# Reading a nanobody interface with CbiX

The target, bacterial cobalamin biosynthesis protein CbiX: MAKLLFLGVHGSADPTNAAMPFIMANGAKQAGHEAQIVLANEAVDLLTGPVAENLVPFGWPPFKEILAETLAAKIPIHV

The starting binder, a nanobody of 113 residues: EVQLVESGGGVVQPGGSLRLSCVASRITSEIELWAWYRQTPGNQRDWLATILDNDIIKYADSVKGRFTVSRDNAKNTVYLQMNSLRPEDTALYYCRDDQRGYWGQGTLVTVSS

Predicted starting complex, target first:
Amino acid sequence: MAKLLFLGVHGSADPTNAAMPFIMANGAKQAGHEAQIVLANEAVDLLTGPVAENLVPFGWPPFKEILAETLAAKIPIHV
Amino acid sequence: EVQLVESGGGVVQPGGSLRLSCVASRITSEIELWAWYRQTPGNQRDWLATILDNDIIKYADSVKGRFTVSRDNAKNTVYLQMNSLRPEDTALYYCRDDQRGYWGQGTLVTVSS
Repeated sequence: MAKLLFLGVHGSADPTNAAMPFIMANGAKQAGHEAQIVLANEAVDLLTGPVAENLVPFGWPPFKEILAETLAAKIPIHV
Repeated sequence: EVQLVESGGGVVQPGGSLRLSCVASRITSEIELWAWYRQTPGNQRDWLATILDNDIIKYADSVKGRFTVSRDNAKNTVYLQMNSLRPEDTALYYCRDDQRGYWGQGTLVTVSS
């Protein structure tokens, strides 16, 4: 078991990189690790309603579904 | 199924204040991501503010400095304190469980001289 911190710095201009910290944290939690997320720079707006609702990363589910998994897993999110 | 009920709306003069409440019931787990929106007739709902379970709060630029969000987890309640109200703040105000996508019924705020 590891304690992992995922740093998000990308915003809606780069949807795939914006979603990646959440994707990786969800995966780490499923693998039995402890995960936390820190948002900085442009990523601080990812939790706002319009951004969260409309962000679609290339090759991944819509961000709102990825975020819903993160919240359901109780992964701490810091800004 | 989550049920959200807003209250506290009413008629107030410009420059006045109101405090809205939103109480959640029929929840299976605590709501971690709350938001406030508002809607005027014929328009889409506008996002106003988001509060995360650990009290991270983000505001739309149009209300920053005038509106304040807070929460009381023991009561499954989120609040919207609205100060320095303007006529353009007249709208139907909704809370939302942004994690699950559930909306409240709305509470009307009218700002009129």

The site on CbiX combines helical residues, including V44, D45, L47, E53 and L71, with loop residues T48 and K74 through V79. Much of it is hydrophobic, with charges at D45, E53 and K74. The nanobody meets it with its three binding loops (CDR1, CDR2 and CDR3) and framework residue W47. Numbering runs sequentially along each chain and follows no antibody scheme.

All structures and binding outcomes here come from a structure prediction model, and none is measured. Each trial applies one or more swaps to the current lead, the best design so far.

## CDR1 and CDR2 along the site

Trial 1. Binder L33 in CDR1 rests against target L71, and binder L52 in CDR2 against target I77. What does L33V/L52E do?

Prediction: The variant is far less likely to bind, by the model, which cannot place it reliably. A shorter side chain and a charge beside hydrophobic residues could both spoil the packing, but their effects cannot be separated.

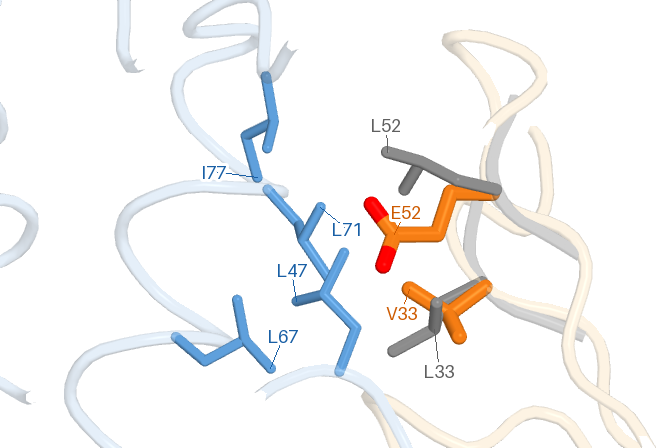
L33V/L52E is overlaid on the earlier pose, with old side chains gray, new ones orange, and target L47, L67, L71 and I77 blue. Here and below, any dashes link polar atoms that lie close in one sampled model; the description keeps to bonds found in a majority of the models.

Trial 2. Binder K58 in CDR2 forms a salt bridge with target D45 and leans on target T48. How does K58N compare?

Prediction: It scores below the current lead, with no dependable pose. Asparagine lacks both lysine's charge and its long hydrocarbon stem, so it probably gives up the bridge without offering good packing in return.

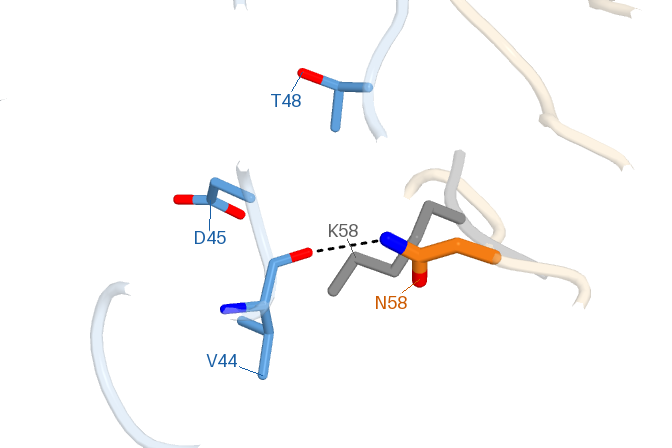
K58N is shown beside target V44, D45 and T48.

Trial 3. Binder E30 grazes target K74, while binder N54 hydrogen-bonds to the backbone of target I77. What follows from E30K/N54Y?

Prediction: The calculation disfavors the pair and leaves its contacts uncertain. The new lysine may repel K74, or the bulky tyrosine may not fit where asparagine did.

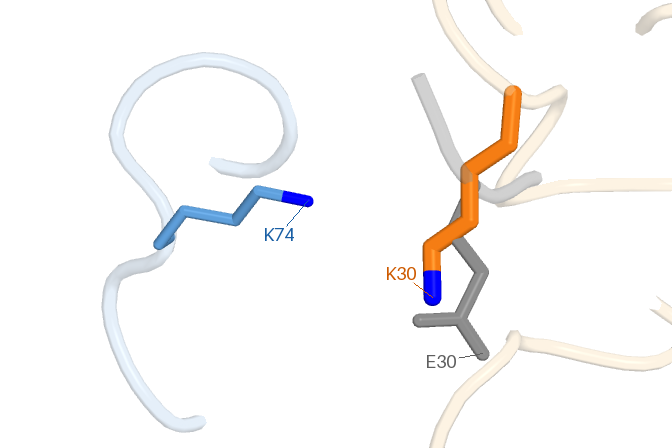
E30K is shown near target K74.

Trial 4. Binder T50 in CDR2 lightly brushes target L47, T48 and G49, and binder L52 meets target I77. How does T50R/L52I fare?

Prediction: Binding is less likely, by the model, and no clear arrangement emerges. Arginine may be too large for this spot, and isoleucine, though as hydrophobic as leucine, branches differently. Either could be responsible.

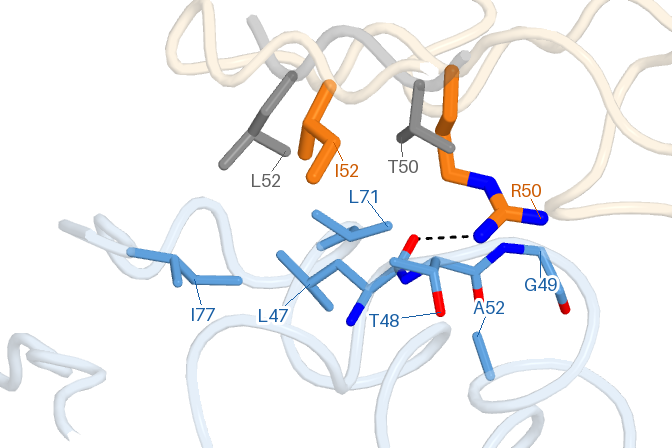
T50R/L52I is shown with target L47, T48, G49, A52, L71 and I77.

Trial 5. Binder L33 and L52 lie against target L71 and I77, respectively. What happens with L33N/L52N?

Prediction: This design scores far below the current lead and has no reliable placement. Asparagine is close to leucine in size but polar, which suggests that at least one of these positions needs a hydrophobic surface.

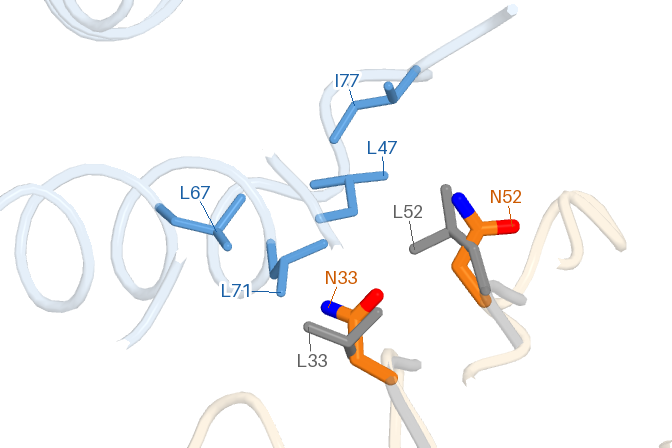
L33N/L52N is overlaid on the earlier pose beside target L47, L67, L71 and I77.

## CDR3 and the charged contacts

Trial 6. Binder D98 in CDR3 makes only glancing contact with target G49. What is the effect of D98T?

Prediction: The swap is disfavored by the calculation, and the pose becomes uncertain. So faint a contact does not explain the result. The aspartate may instead help shape its own loop.

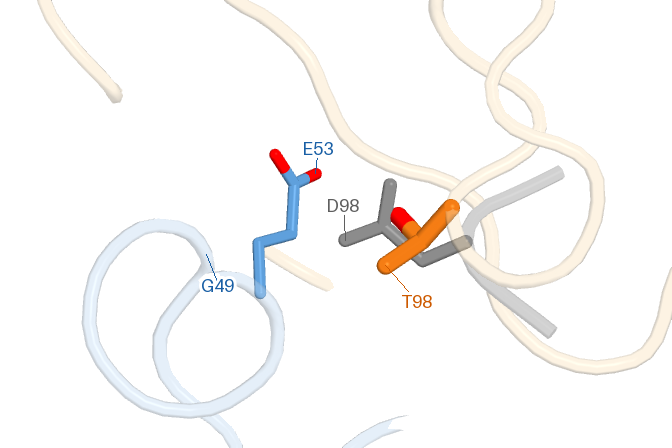
D98T is shown with target G49 and E53.

Trial 7. Binder E30 just reaches target K74, and binder K58 engages target D45 and T48. Where does E30W/K58V land?

Prediction: It scores below the current lead, without a trustworthy pose. Valine cannot pair with D45 and may be too short to compensate by packing, although the large tryptophan could equally be the problem.

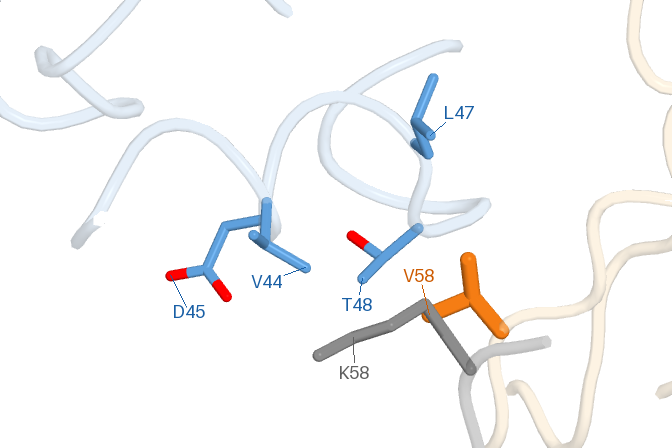
K58V is shown with target V44, D45, L47 and T48.

Trial 8. Binder T50 skims target L47, T48 and G49, while binder R96 in CDR3 forms a salt bridge with target E53. What comes of T50I/R96N?

Prediction: The model finds binding less likely and settles on no firm complex. Removing the partner for E53 is a plausible cause, but this trial does not isolate it.

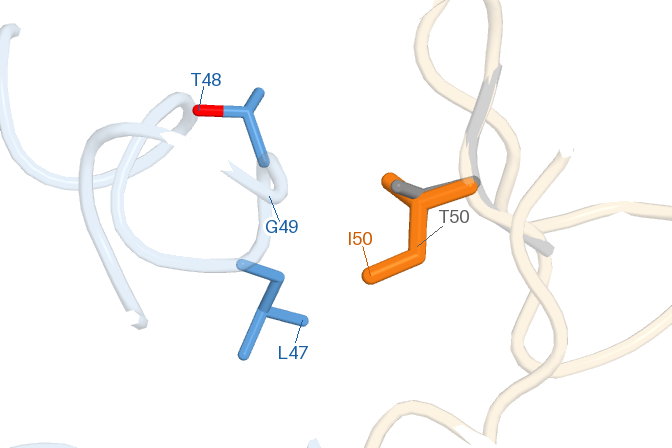
T50I is overlaid on the earlier pose near target L47, T48 and G49.

Trial 9. Binder L52 touches target I77, and binder K58 contacts target D45 and T48. How does L52I/K58R compare?

Prediction: The calculation disfavors it, and its contacts cannot be read with confidence. Both swaps preserve chemical class, so side-chain shape probably matters at one or both positions. The starting design is still the current lead.

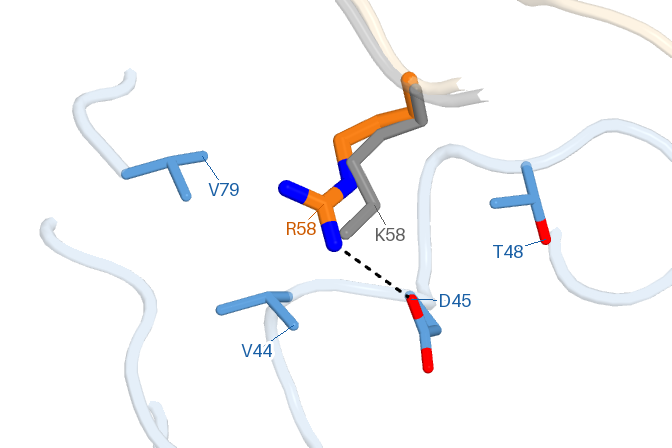
K58R is shown with target V44, D45, T48 and V79.

## CDR2 and the surface around target L47 and I77

Trial 10. Binder L52 sits against target I77, while binder D53 has no lasting target contact. What does L52Y/D53N do?

Prediction: The variant is far more likely to bind, by the model, and becomes the current lead. Y52 packs against target L47, L71 and I77 and hydrogen-bonds to the I77 backbone, while N53 finds no steady partner. Binder E32 loses its contact with target L71 and its salt bridge to K74, and binder I56 loses target H78.

Tyrosine plausibly suits this surface because its ring can span hydrophobic side chains while its hydroxyl can reach a polar backbone group. A contribution from D53N cannot be excluded.

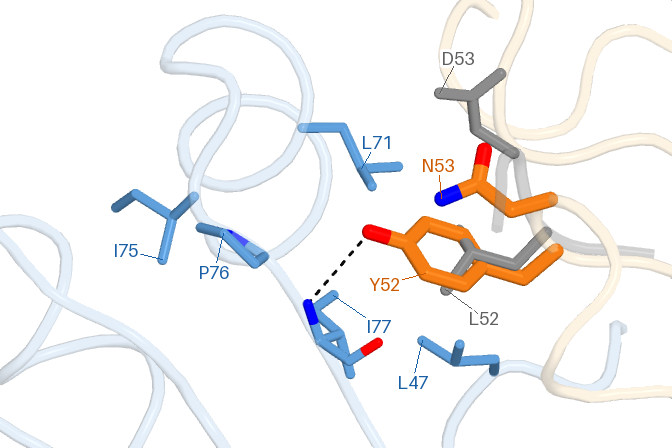
L52Y/D53N is shown with target L47, L71, I75, P76 and I77.

Trial 11. Binder Y52 now contacts target L47, L71 and I77, and binder T50 grazes target L47, T48 and G49. How does T50H/Y52R fare?

Prediction: It scores far below the current lead, with no credible pose. Arginine would bring a charge onto the hydrophobic patch that the ring covers, and histidine may add crowding nearby.

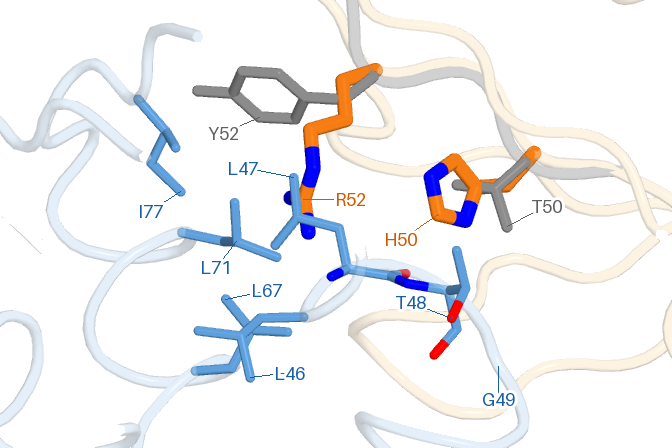
T50H/Y52R is overlaid on the earlier pose among target residues including L47, T48, L71 and I77.

Trial 12. Binder T50 has only marginal contact with target L47, T48 and G49. What happens with T50V?

Prediction: The two designs score about level, so T50 stays. V50 packs against target T48. Elsewhere, binder E32 regains its bridge to target K74, binder L33 meets target L47, and binder I56 meets target H78. Valine resembles threonine in shape, which may explain the tolerance, but the added contacts bring no clear computed gain.

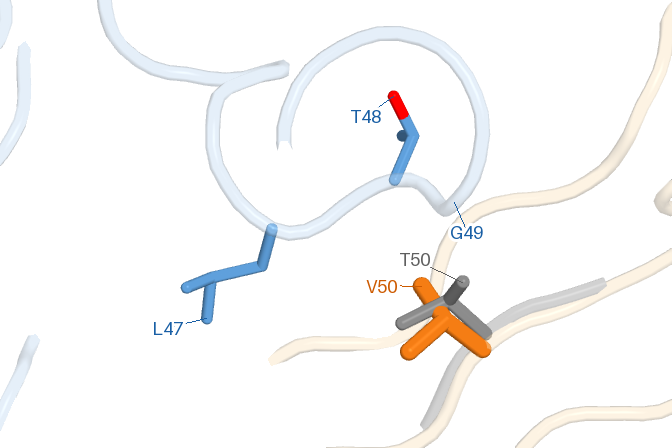
T50V is shown beside target L47, T48 and G49.

Trial 13. Binder I56 in CDR2 nestles against target L47 and V79. What is the effect of I56A?

Prediction: The calculation strongly disfavors it and yields no reliable complex. This single swap points to I56 as an important hydrophobic contact, since alanine's methyl group probably cannot fill the same space.

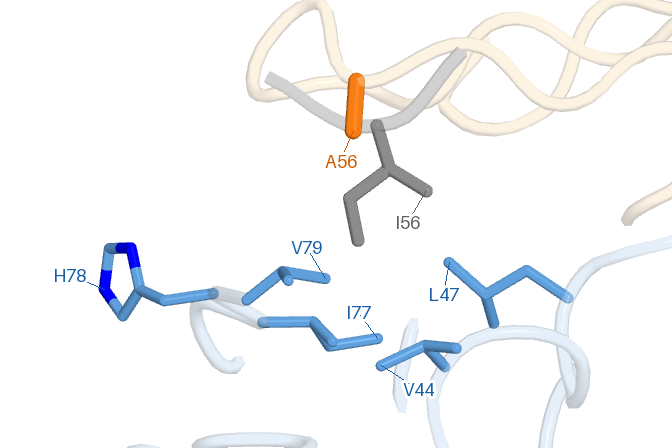
I56A is overlaid on the earlier pose with target V44, L47, I77, H78 and V79.

## The target helices and the K74 loop

Trial 14. Binder K58 lies along target V44 and T48 and bridges to D45, while binder Q99 in CDR3 rests on target L71. Where does K58I/Q99G land?

Prediction: The pair scores above the current lead and replaces it. I58 keeps the packing against V44 and T48 without the salt bridge, and G99 only brushes target A68 and L71. Binder E32 recovers its bridge to target K74 and binder I56 its contact with target H78, while binder Y52 loses target L47.

Isoleucine may supply enough nonpolar surface to make the charge dispensable, where the smaller asparagine and valine might not. Glycine may also let CDR3 settle differently. Neither swap can claim the gain alone.

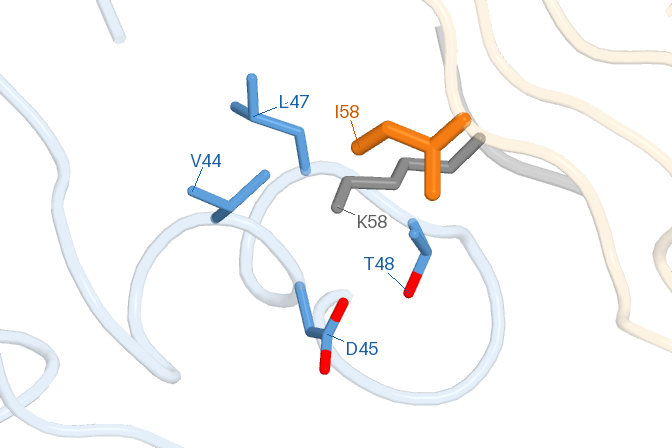
K58I is shown with target V44, D45, L47 and T48.

Trial 15. Binder S29 in CDR1 sits at the edge of contact with target K74. What follows from S29D?

Prediction: Binding is about as likely as before, by the model, and the swap is not kept. D29 still only grazes K74. An opposite charge nearby seems to add little when no salt bridge forms.

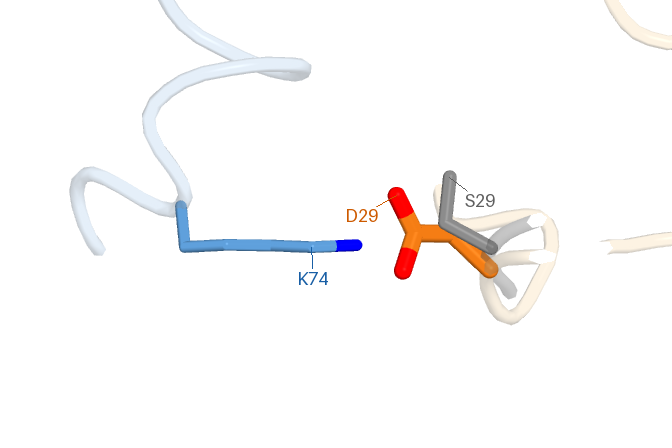
S29D is shown near target K74.

Trial 16. Binder R96 pairs with the negative charge of target E53. How does R96L compare?

Prediction: It scores far below the current lead and cannot be placed with confidence. Leucine cannot form the salt bridge, a likely reason that also fits the result for R96N in trial 8.

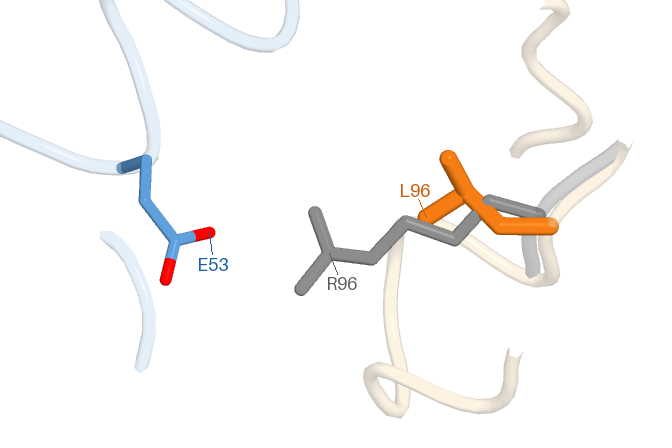
R96L is overlaid on the earlier pose beside target E53.

## CDR2 and its neighbors in the interface

Trial 17. Binder N54, which initially bonded to the backbone of target I77, has no steady target contact in the current lead. What does N54D do?

Prediction: The swap is favored by the calculation and joins the current lead. D54 has no steady target contact either, so the contacts do not explain the gain. An effect on loop shape or longer-range electrostatics is possible.

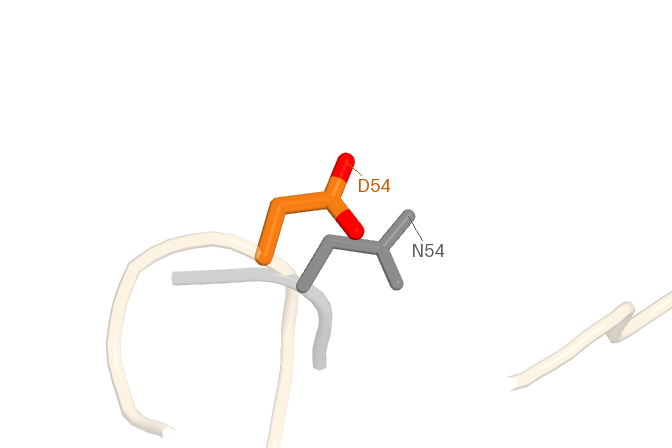
N54D is shown with no target residue close enough to draw.

Trial 18. Binder Y52 presses against target L71 and I77 and hydrogen-bonds to the I77 backbone. What comes of Y52L?

Prediction: Binding becomes far less likely, by the model, so Y52 stays. Leucine still touches I77 but has neither the L71 contact nor the hydrogen bond. Binder W47 gains target G49, while target K74 loses its backbone hydrogen bond with binder E30 and its packing with binder E32. Because binder N53 is unchanged, this trial isolates the value of tyrosine, which probably lies in its reach and hydrogen bonding.

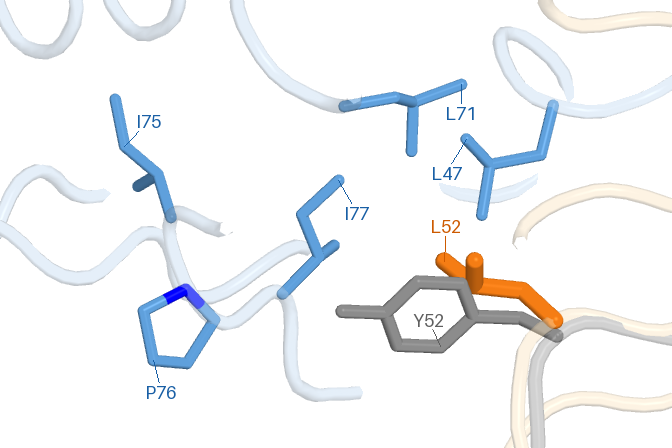
Y52L is shown with target L47, L71, I75, P76 and I77.

Trial 19. Binder I58 contacts target V44 and T48, and binder G99 skims target A68 and L71. How does I58K/G99T fare?

Prediction: The calculation strongly disfavors the pair, and the current lead stands. K58 keeps the packing and restores the bridge to target D45, T99 packs against L71, and binder Y52 regains target L47. These contacts do not account for the drop. The cost of stripping water from lysine, or of losing glycine's flexibility, might outweigh them.

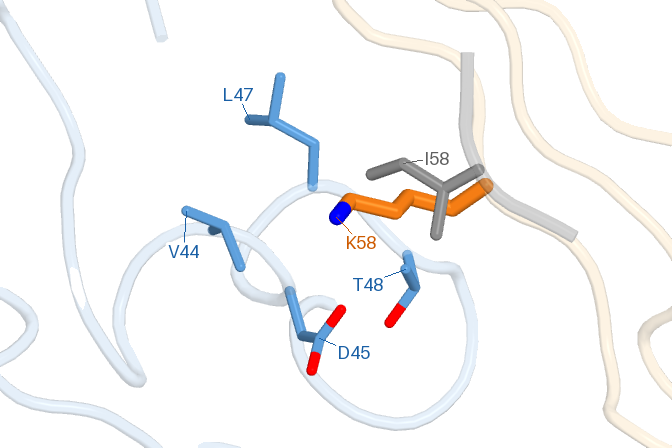
I58K is shown with target V44, D45, L47 and T48.

## The whole interface

The best design overall comes from trial 17 and carries L52Y/D53N/N54D/K58I/Q99G. It scores far above the start, and its interface is predicted with confidence.

Its sequence: EVQLVESGGGVVQPGGSLRLSCVASRITSEIELWAWYRQTPGNQRDWLATIYNDDIIIYADSVKGRFTVSRDNAKNTVYLQMNSLRPEDTALYYCRDDGRGYWGQGTLVTVSS

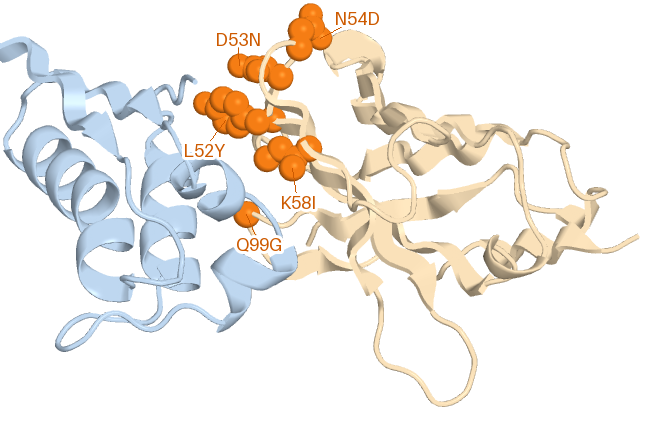
The final complex is shown with the target pale blue, the binder pale orange, and side chains that differ from the start as orange spheres.

The predictions favor a binder whose CDR2 covers the hydrophobic surface of CbiX. Single swaps give the clearest support to tyrosine at binder position 52, lying on target L71 and I77 and bonding to the I77 backbone, and to a substantial hydrophobic side chain at 56, where isoleucine meets target L47, I77, H78 and V79. They also support arginine at 96 in CDR3, opposite target E53.

Around these, binder L33 and E32 contact target L71, binder E32 and E30 hold target K74, and binder W47 rests on target T48 and P50, though no trial tests these residues alone. Binder I58, against target V44 and T48, is favored in combination with G99. Aspartate is preferred over asparagine at 54 and over threonine at 98, for reasons the contacts leave open, and position 50 accepts threonine or valine.

The calculations argue against shrinking binder I56, removing the charge at 96, or returning to leucine at 52. Paired swaps also caution against charged or small polar residues at 52 and bulkier ones at 50. An extra contact, even a salt bridge, does not by itself make predicted binding more likely.